The target was the UPF0102 protein ED557_05105 from Balneolaceae.

Target sequence: MTETHRHIGNKAEDLACEFLLTKGWEILDRNYYSGHSEVDIIAKDDSFIVFLEVKMRSSTKFGSPLEHVTEAKVAHVFKAAETWVIENNAHDSPLRFDVISILKEENLPPLIEHIPDAFR

Starting binder sequence: MDKLKEFMEKLKGNKKAYSLFFLRFMRLSYEAKTREEVKAAFEEIAEYLDEENRERLRKDYKEAVKRRFGR

In silico complex, binder last:
């Protein structure tokens, strides 16, 4: 099994988690799987349980808007979120679904954009 | 799935448990193939909710129909 793809994904998630921690969030879980469904980061922001997708880009198009999470991915996130909420008895907590977009260009510091309430 | 239904029955009418029922509805709505199936999912989940949370879910139901079927 090659670790190269996982290492790249883990670096983006590391950057995202570091970003969230500087905002005072608590990281509850990472790379959570339920069947074929996954959530990159599960975190707590005050009373909210937040399910986050991390997107990493190596370049950007001028004027391009941030792409939304696809409907297929949204359905998978909801399935995984449902399982997580049951396993953790988190039914009393309000939920949110966010995106963290990371633009990492060679020899430049990463640009991190946090898009709260990005999909539902 | 039996575990989910047991959990939902325990939480029926619980004002604080909207998030679980919202997730279940949203999952059903994305799995639905027709507007009628989304409506059936709404009606099924609404039976677990008190009046206030039923109205919350109705807003999400209308948005789901609009997003999936254009109306």
């Amino acid at each position: 099994m090659t670790e190269t793809h996982r290492h790249i994904g883990n670096k983006a998630e590391d950057l995202a988690c570091e970003f969230l921690l500087t905002k005072g969030w608590e990281i509850l879980d990472r790379n959570y799987y339920s069947g074929h469904s996954e959530v990159d980061i599960i975190a707590k922001d005050d009373s909210f349980i937040v399910f986050l997708e991390v997107k990493m880009r190596s370049s950007t198009k001028f004027g391009s808007p941030l792409e939304h999470v696809t409907e297929a991915k949204v359905a998978h996130v909801f399935k995984a979120a449902e399982t997580w909420v049951i396993e953790n008895n988190a039914h009393d907590s309000p939920l949110r679904f966010d995106v963290i977009s990371i633009l990492k260009e060679e020899n430049l510091p990463p640009l991190i954009e946090h898009i709260p309430d990005a999909f539902r | 799935m039996d575990k989910l239904k047991e959990f939902m029955e325990k939480l029926k009418g619980n004002k604080k448990a909207y998030s679980l029922f919202f997730l279940r509805f949203m999952r059903l709505s994305y799995e639905a193939k027709t507007r009628e199936e989304v409506k059936a999912a709404f009606e099924e989940i609404a039976e677990y909710l008190d009046e206030e949370n039923r109205e919350r879910l109705r807003k999400d139901y209308k948005e789901a129909v609009k997003r999936r079927f254009g109306r």

All structures and effects on binding described here were computed, and none has been tested by experiment.

## Positions 18 and 60

The first variant swapped Y to A at position 18 and D to E at position 60 of the binder. Predicted binding was essentially unchanged, so the starting design remained the parent, the best design so far. Y18 had only grazed target H91, leaving little to lose. E60 did not keep the salt bridge to target R120, at no evident cost.

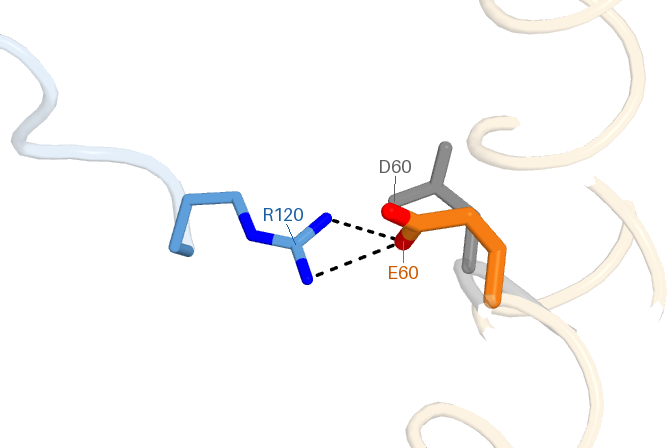
D to E at position 60 beside target R120, with the old side chain gray, the new one orange and target residues blue. In every panel, a dashed line is a polar contact in that particular model; the description keeps to bonds found in a majority of the models.

## Positions 19, 27 and 60

Next came S to H at position 19, R to G at 27 and D to E at 60. This variant ranked worse. H19 still touched target L95 but lacked the serine's hydrogen bond to the backbone of target S93. G27 gave up a salt bridge to target E82, while E60 held target R120 this time. Either loss could have contributed.

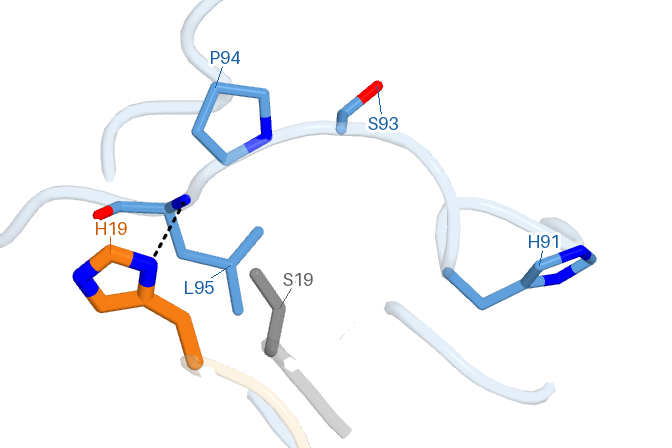
S to H at position 19, with target H91, S93, P94 and L95.

## Positions 23 and 67

With L to G at position 23 and R to K at 67, predicted binding was far weaker, and no reliable complex emerged. L23 had nestled among target F78, A81, E82, V85, L95 and F97. Glycine cannot fill that largely hydrophobic patch and tends to destabilize helices, making it the likelier culprit, although R67 had also bonded to the backbone of target R120.

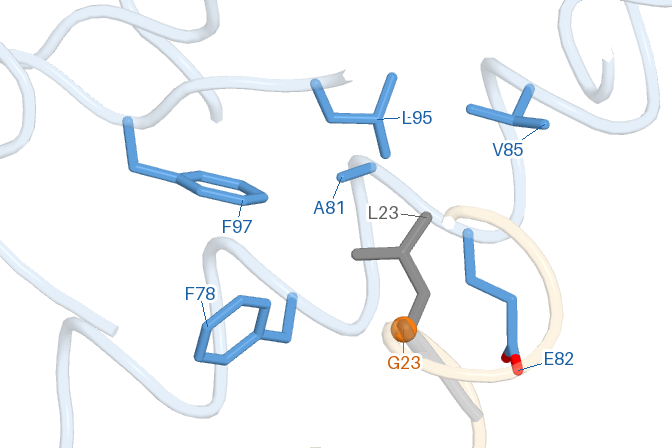
L to G at position 23, overlaid on the parent's pose, with target F78, A81, E82, V85, L95 and F97.

## Positions 4 and 18

Swapping L to I at position 4 and Y to L at 18 left the ranking about level, and the parent stayed. Isoleucine rested against target E82 and I86, just as its isomer had. Position 18 again did without its aromatic ring.

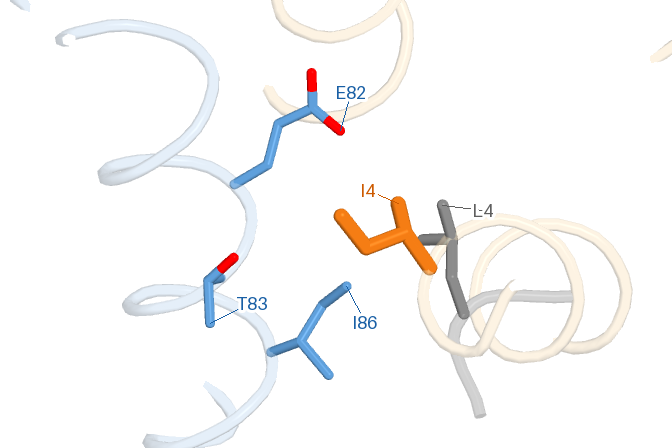
L to I at position 4, with target E82, T83 and I86.

## Positions 22 and 67

After F to L at position 22 and R to N at 67, predicted binding was reduced. F22 had lain against target F78 and R120, and R67 had hydrogen-bonded to the backbone of the latter. Neither replacement made a lasting contact, perhaps for lack of reach.

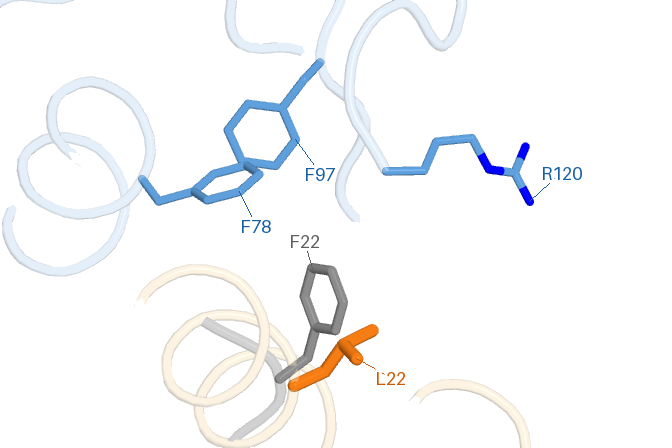
F to L at position 22, with target F78, F97 and R120.

## Positions 11 and 30

The variant with L to F at position 11 and Y to Q at 30 was expected to be a much weaker binder. F11 preserved the contact with target H91. Q30, however, only brushed the surface that tyrosine had covered, target E71, V74, A75 and F78, and lost the hydrogen bond to the backbone of target R120. Losing the ring probably mattered most.

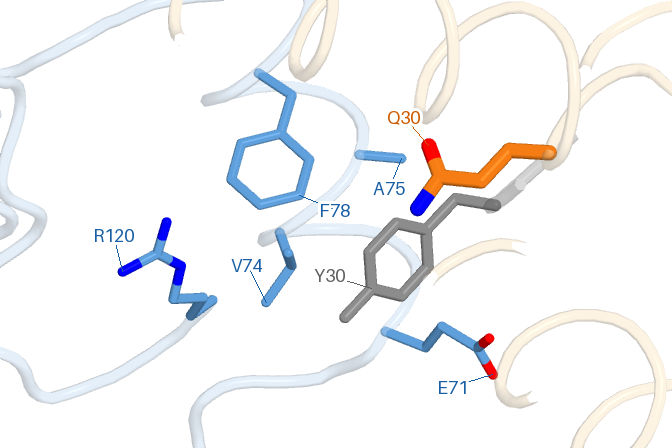
Y to Q at position 30, with target E71, V74, A75, F78 and R120.

## Positions 23, 60 and 63

This variant combined L to V at position 23, D to E at 60 and E to R at 63. It ranked better and became the parent. V23 retained target F78, A81, E82 and F97. E60 bridged to target R120, and R63 lay against that arginine despite their like charges. Binder Y30 shifted its hydrogen bond to the backbone of target F119 and gained packing there. No swap could be credited alone.

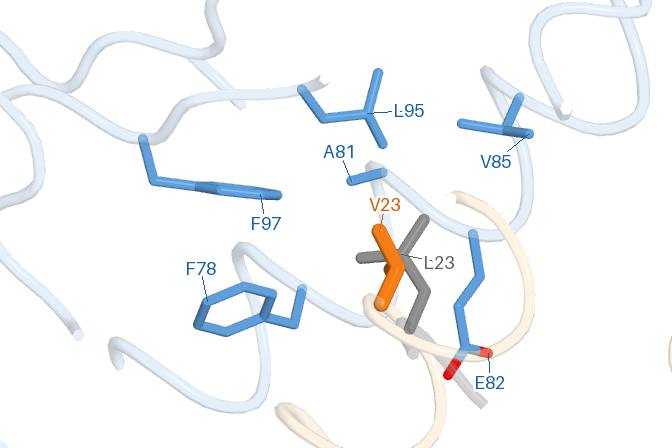
L to V at position 23, with target F78, A81, E82, V85, L95 and F97.

## Positions 16, 19 and 31

K to M at position 16, S to A at 19 and E to D at 31 made predicted binding much weaker, with no dependable pose. K16 and E31 had been marginal contacts, whereas S19 had hydrogen-bonded to the backbones of target H91 and S93. Removing its hydroxyl plausibly loosened the hold on that loop.

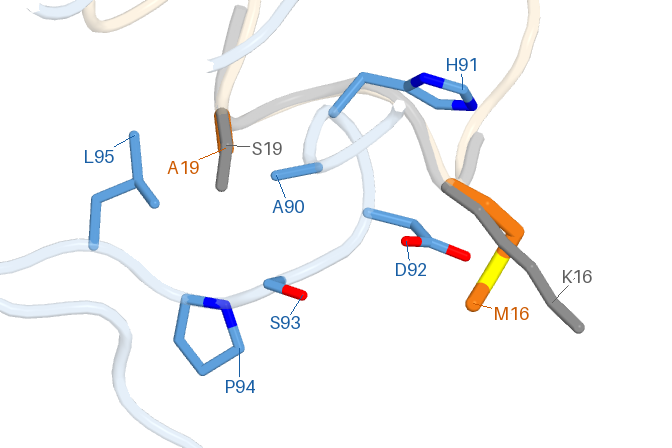
S to A at position 19 and K to M at 16, overlaid on the parent's pose, with target A90 through L95.

## Positions 7 and 31

Then came F to Y at position 7 and E to Q at 31. Predicted binding held steady, and the parent was kept. Y7 stayed on target I86 and added a hydrogen bond to target H91, while Q31 settled against target A75. Extra contacts did not guarantee a gain.

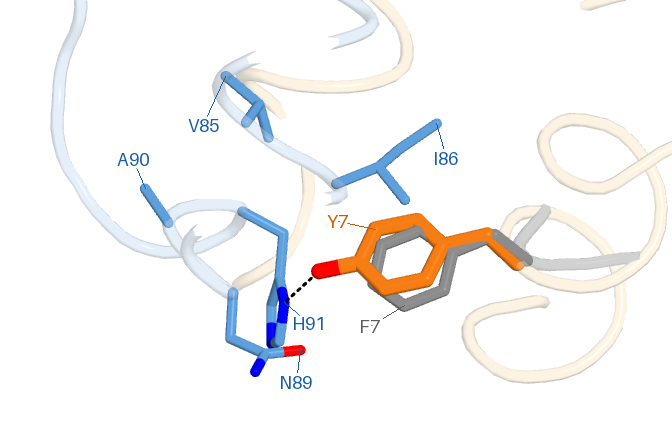
F to Y at position 7, with target V85, I86, N89, A90 and H91.

## Positions 22 and 27

With F to W at position 22 and R to G at 27, predicted binding improved, and both swaps were carried forward. Where F22 had touched target R120, the larger indole lay across target F78, L95 and F97, plausibly burying more hydrophobic surface. G27 surrendered the salt bridge to target E82 but removed a positive charge beside target K79, which now paired with binder E31.

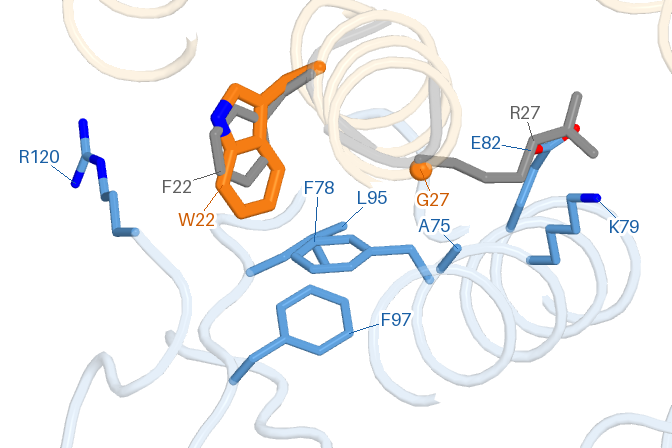
R to G at position 27 and F to W at 22, with target A75, F78, K79, E82, L95, F97 and R120.

## Positions 11, 17 and 63

A variant carrying L to I at position 11, A to I at 17 and R to Y at 63 ranked far worse. L11 and A17 had both packed against target H91; I11 lost it and I17 scarcely reached it. Branching near the backbone may have fitted poorly there. Y63 made no stable contact, though it removed a like charge near target R120.

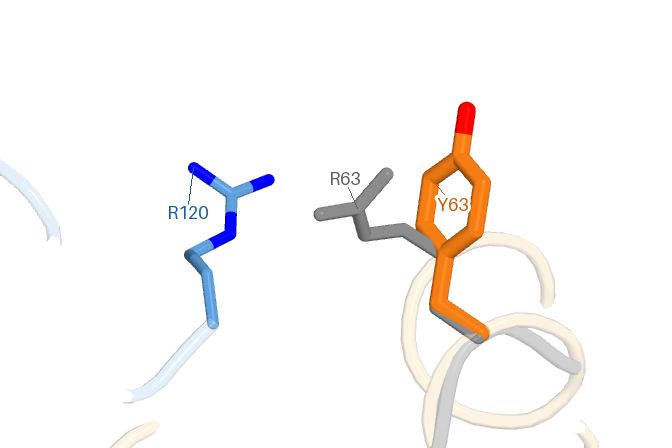
R to Y at position 63, with target R120.

## Positions 7, 30 and 63

The swaps F to L at position 7, Y to K at 30 and R to F at 63 gave weaker predicted binding. L7 kept target I86, and F63 touched target R120. K30 retained much of the tyrosine's footprint and formed a salt bridge with target E71, but binder R68 lost its own bridge there. A flexible chain probably covered this surface less well than a ring.

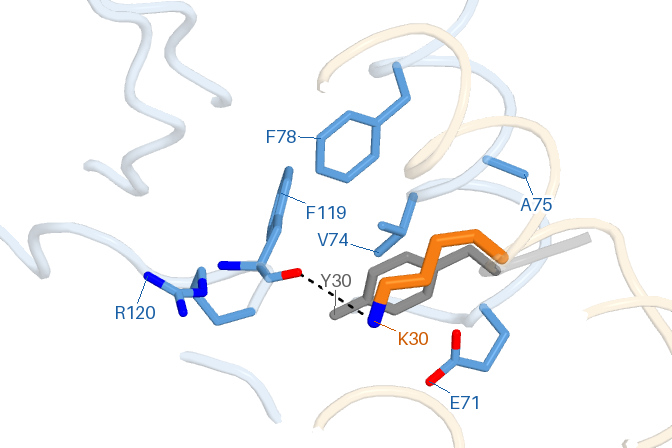
Y to K at position 30, with target E71, V74, A75, F78, F119 and R120.

## Positions 11, 20 and 22

L to H at position 11, L to M at 20 and W to Q at 22 together ranked worse. H11 maintained contact with target H91, and M20 spread over target E82, V85 and I86. Polar Q22 abandoned target F78, L95 and F97, which likely outweighed that wider contact.

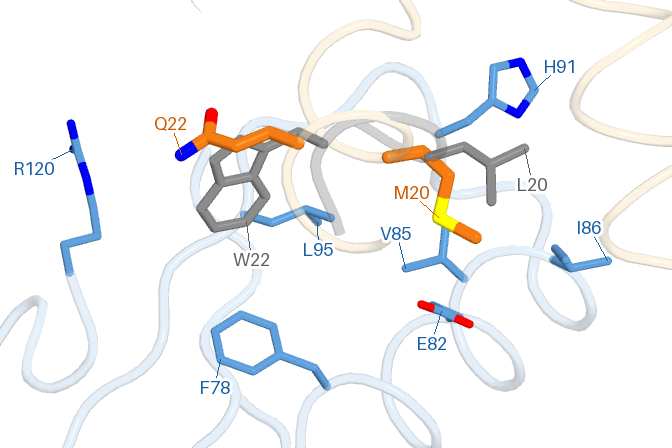
L to M at position 20 and W to Q at 22, with target F78, E82, V85, I86, H91, L95 and R120.

## Positions 17 and 23

With A to N at position 17 and V to Q at 23, predicted binding was sharply reduced, and the model found no convincing pose. V23 had sat against target F78, E82, L95 and F97, where an amide would be costly to bury. Asparagine may also have disturbed the close fit against target H91.

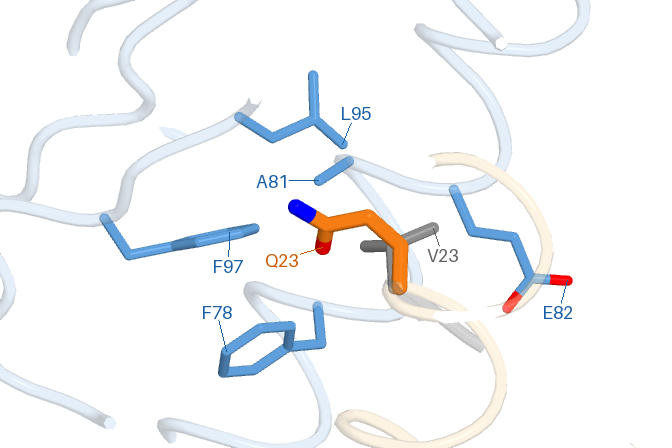
V to Q at position 23, overlaid on the parent's pose, with target F78, A81, E82, L95 and F97.

## Positions 19 and 63

The next pair, S to D at position 19 and R to A at 63, ranked alongside the parent and was not adopted. D19 exchanged the hydrogen bonds to target H91 and S93 for one to the backbone of target L95, suggesting that another small polar residue could hold this stretch. A63 made no contact, so the arginine seemed dispensable.

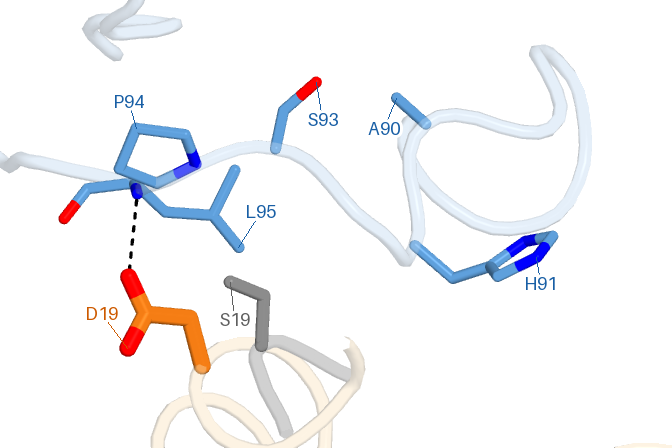
S to D at position 19, with target A90, H91, S93, P94 and L95.

## Positions 18 and 27

Y to T at position 18 and G to M at 27 produced what was expected to be a far weaker binder. M27 gained packing on target F78 and K79, but binder L20, V23 and Y30 lost target I86, L95 and F119, respectively. Added bulk may have displaced the helix, though arginine had fitted here before W22 arrived. T18 made no contact, like earlier replacements, but its lower helix propensity could have contributed.

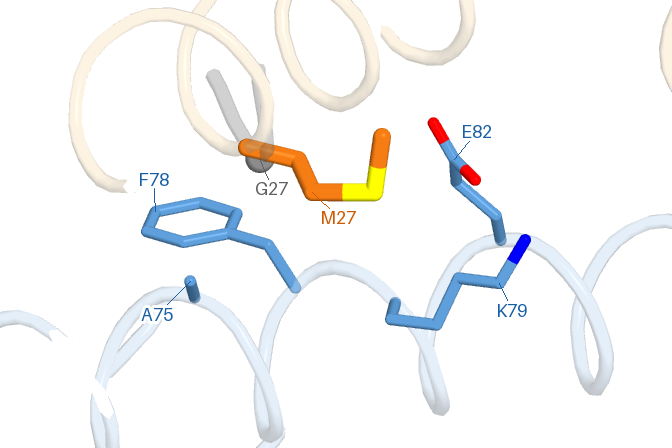
G to M at position 27, with target A75, F78, K79 and E82.

## Positions 4 and 31

After L to T at position 4 and E to S at 31, predicted binding was stronger, and this variant became the parent. T4 touched target E82 and I86 and hydrogen-bonded to the glutamate, something leucine's side chain could not do. S31 gave up the salt bridge to target K79. The new hydrogen bond was a plausible, though not isolated, source of the gain.

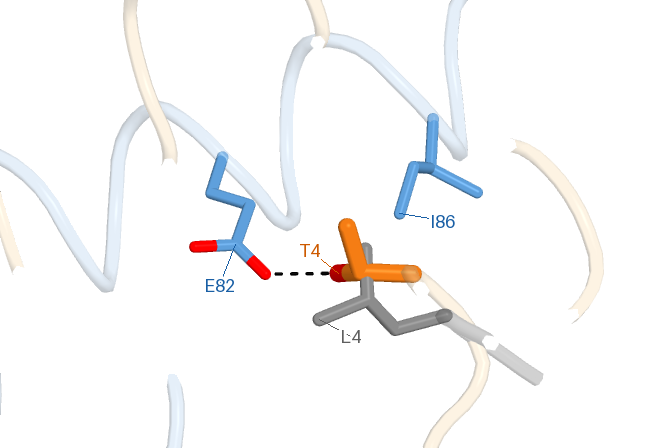
L to T at position 4, with target E82 and I86.

## Positions 3 and 26

Swapping K to E at position 3 and M to A at 26 reduced predicted binding. Position 3 remained peripheral, and A26 still touched target F78, so the contacts explained little. Alanine may have covered less of the ring; binder S19 also lost its backbone hydrogen bond to target H91.

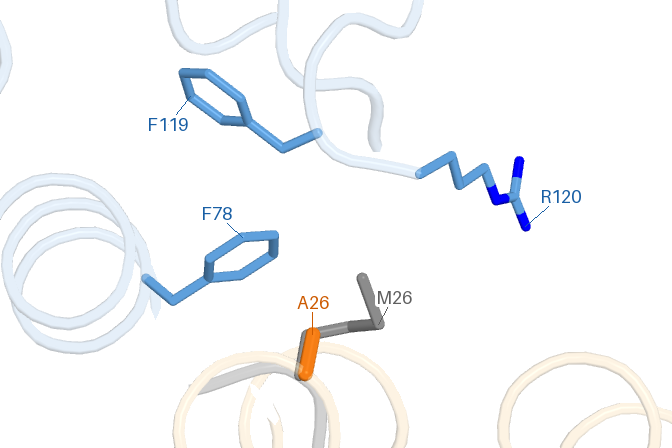
M to A at position 26, with target F78, F119 and R120.

## Positions 24 and 67

The variant with R to V at position 24 and R to E at 67 ranked worse. V24 touched target E82 but could not replace the arginine's salt bridge. Position 67 remained a faint contact, while binder Y30 lost its packing and hydrogen bond with target F119. Both losses may have counted.

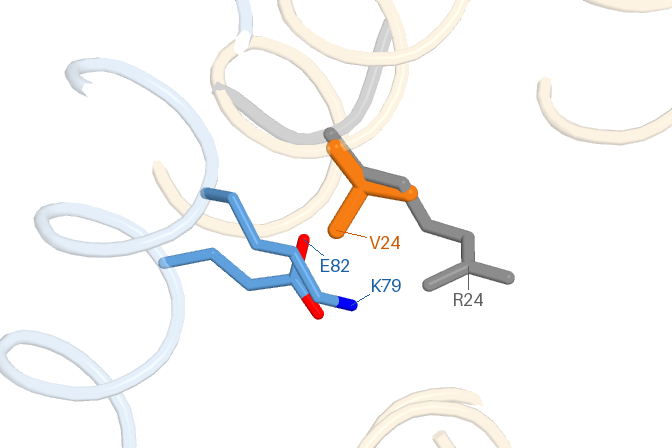
R to V at position 24, with target K79 and E82.

The best design overall carried T4, W22, V23, G27, S31, E60 and R63. It ranked far better than the start, with a confidently modeled interface.

Final binder sequence: MDKTKEFMEKLKGNKKAYSLFWVRFMGLSYSAKTREEVKAAFEEIAEYLDEENRERLRKEYKRAVKRRFGR

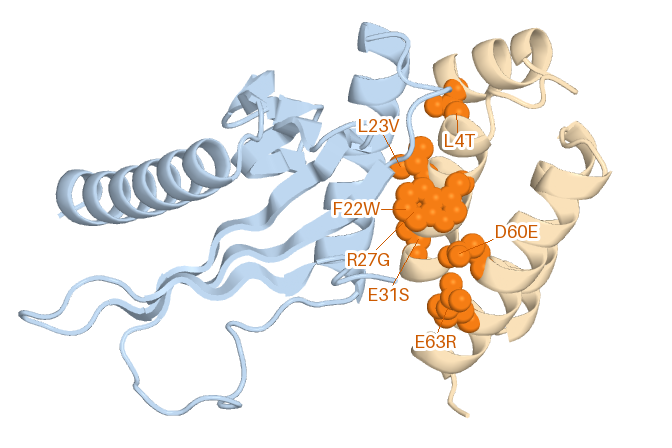
The whole final complex, with the target pale blue, the binder pale orange and side chains that differ from the start as orange spheres.

Since the swaps came in groups, their individual roles remained inferences. The predictions favored a hydrophobic center on the binder's second helix: a large aromatic at 22 and a compact aliphatic at 23 over target F78, L95 and F97, methionine at 26, and tyrosine at 30 reaching target F119. Around it, they favored a small hydrogen-bonding residue at binder position 19, leucine at 11 and alanine at 17 against target H91, and threonine at 4 and arginine at 24 to engage target E82. Binder positions 18 and 63 appeared more forgiving. The swaps to avoid, by these predictions, were glutamine at 22, 23 or 30, glycine at 23, alanine at 19, and bulk at 27 once tryptophan occupied 22.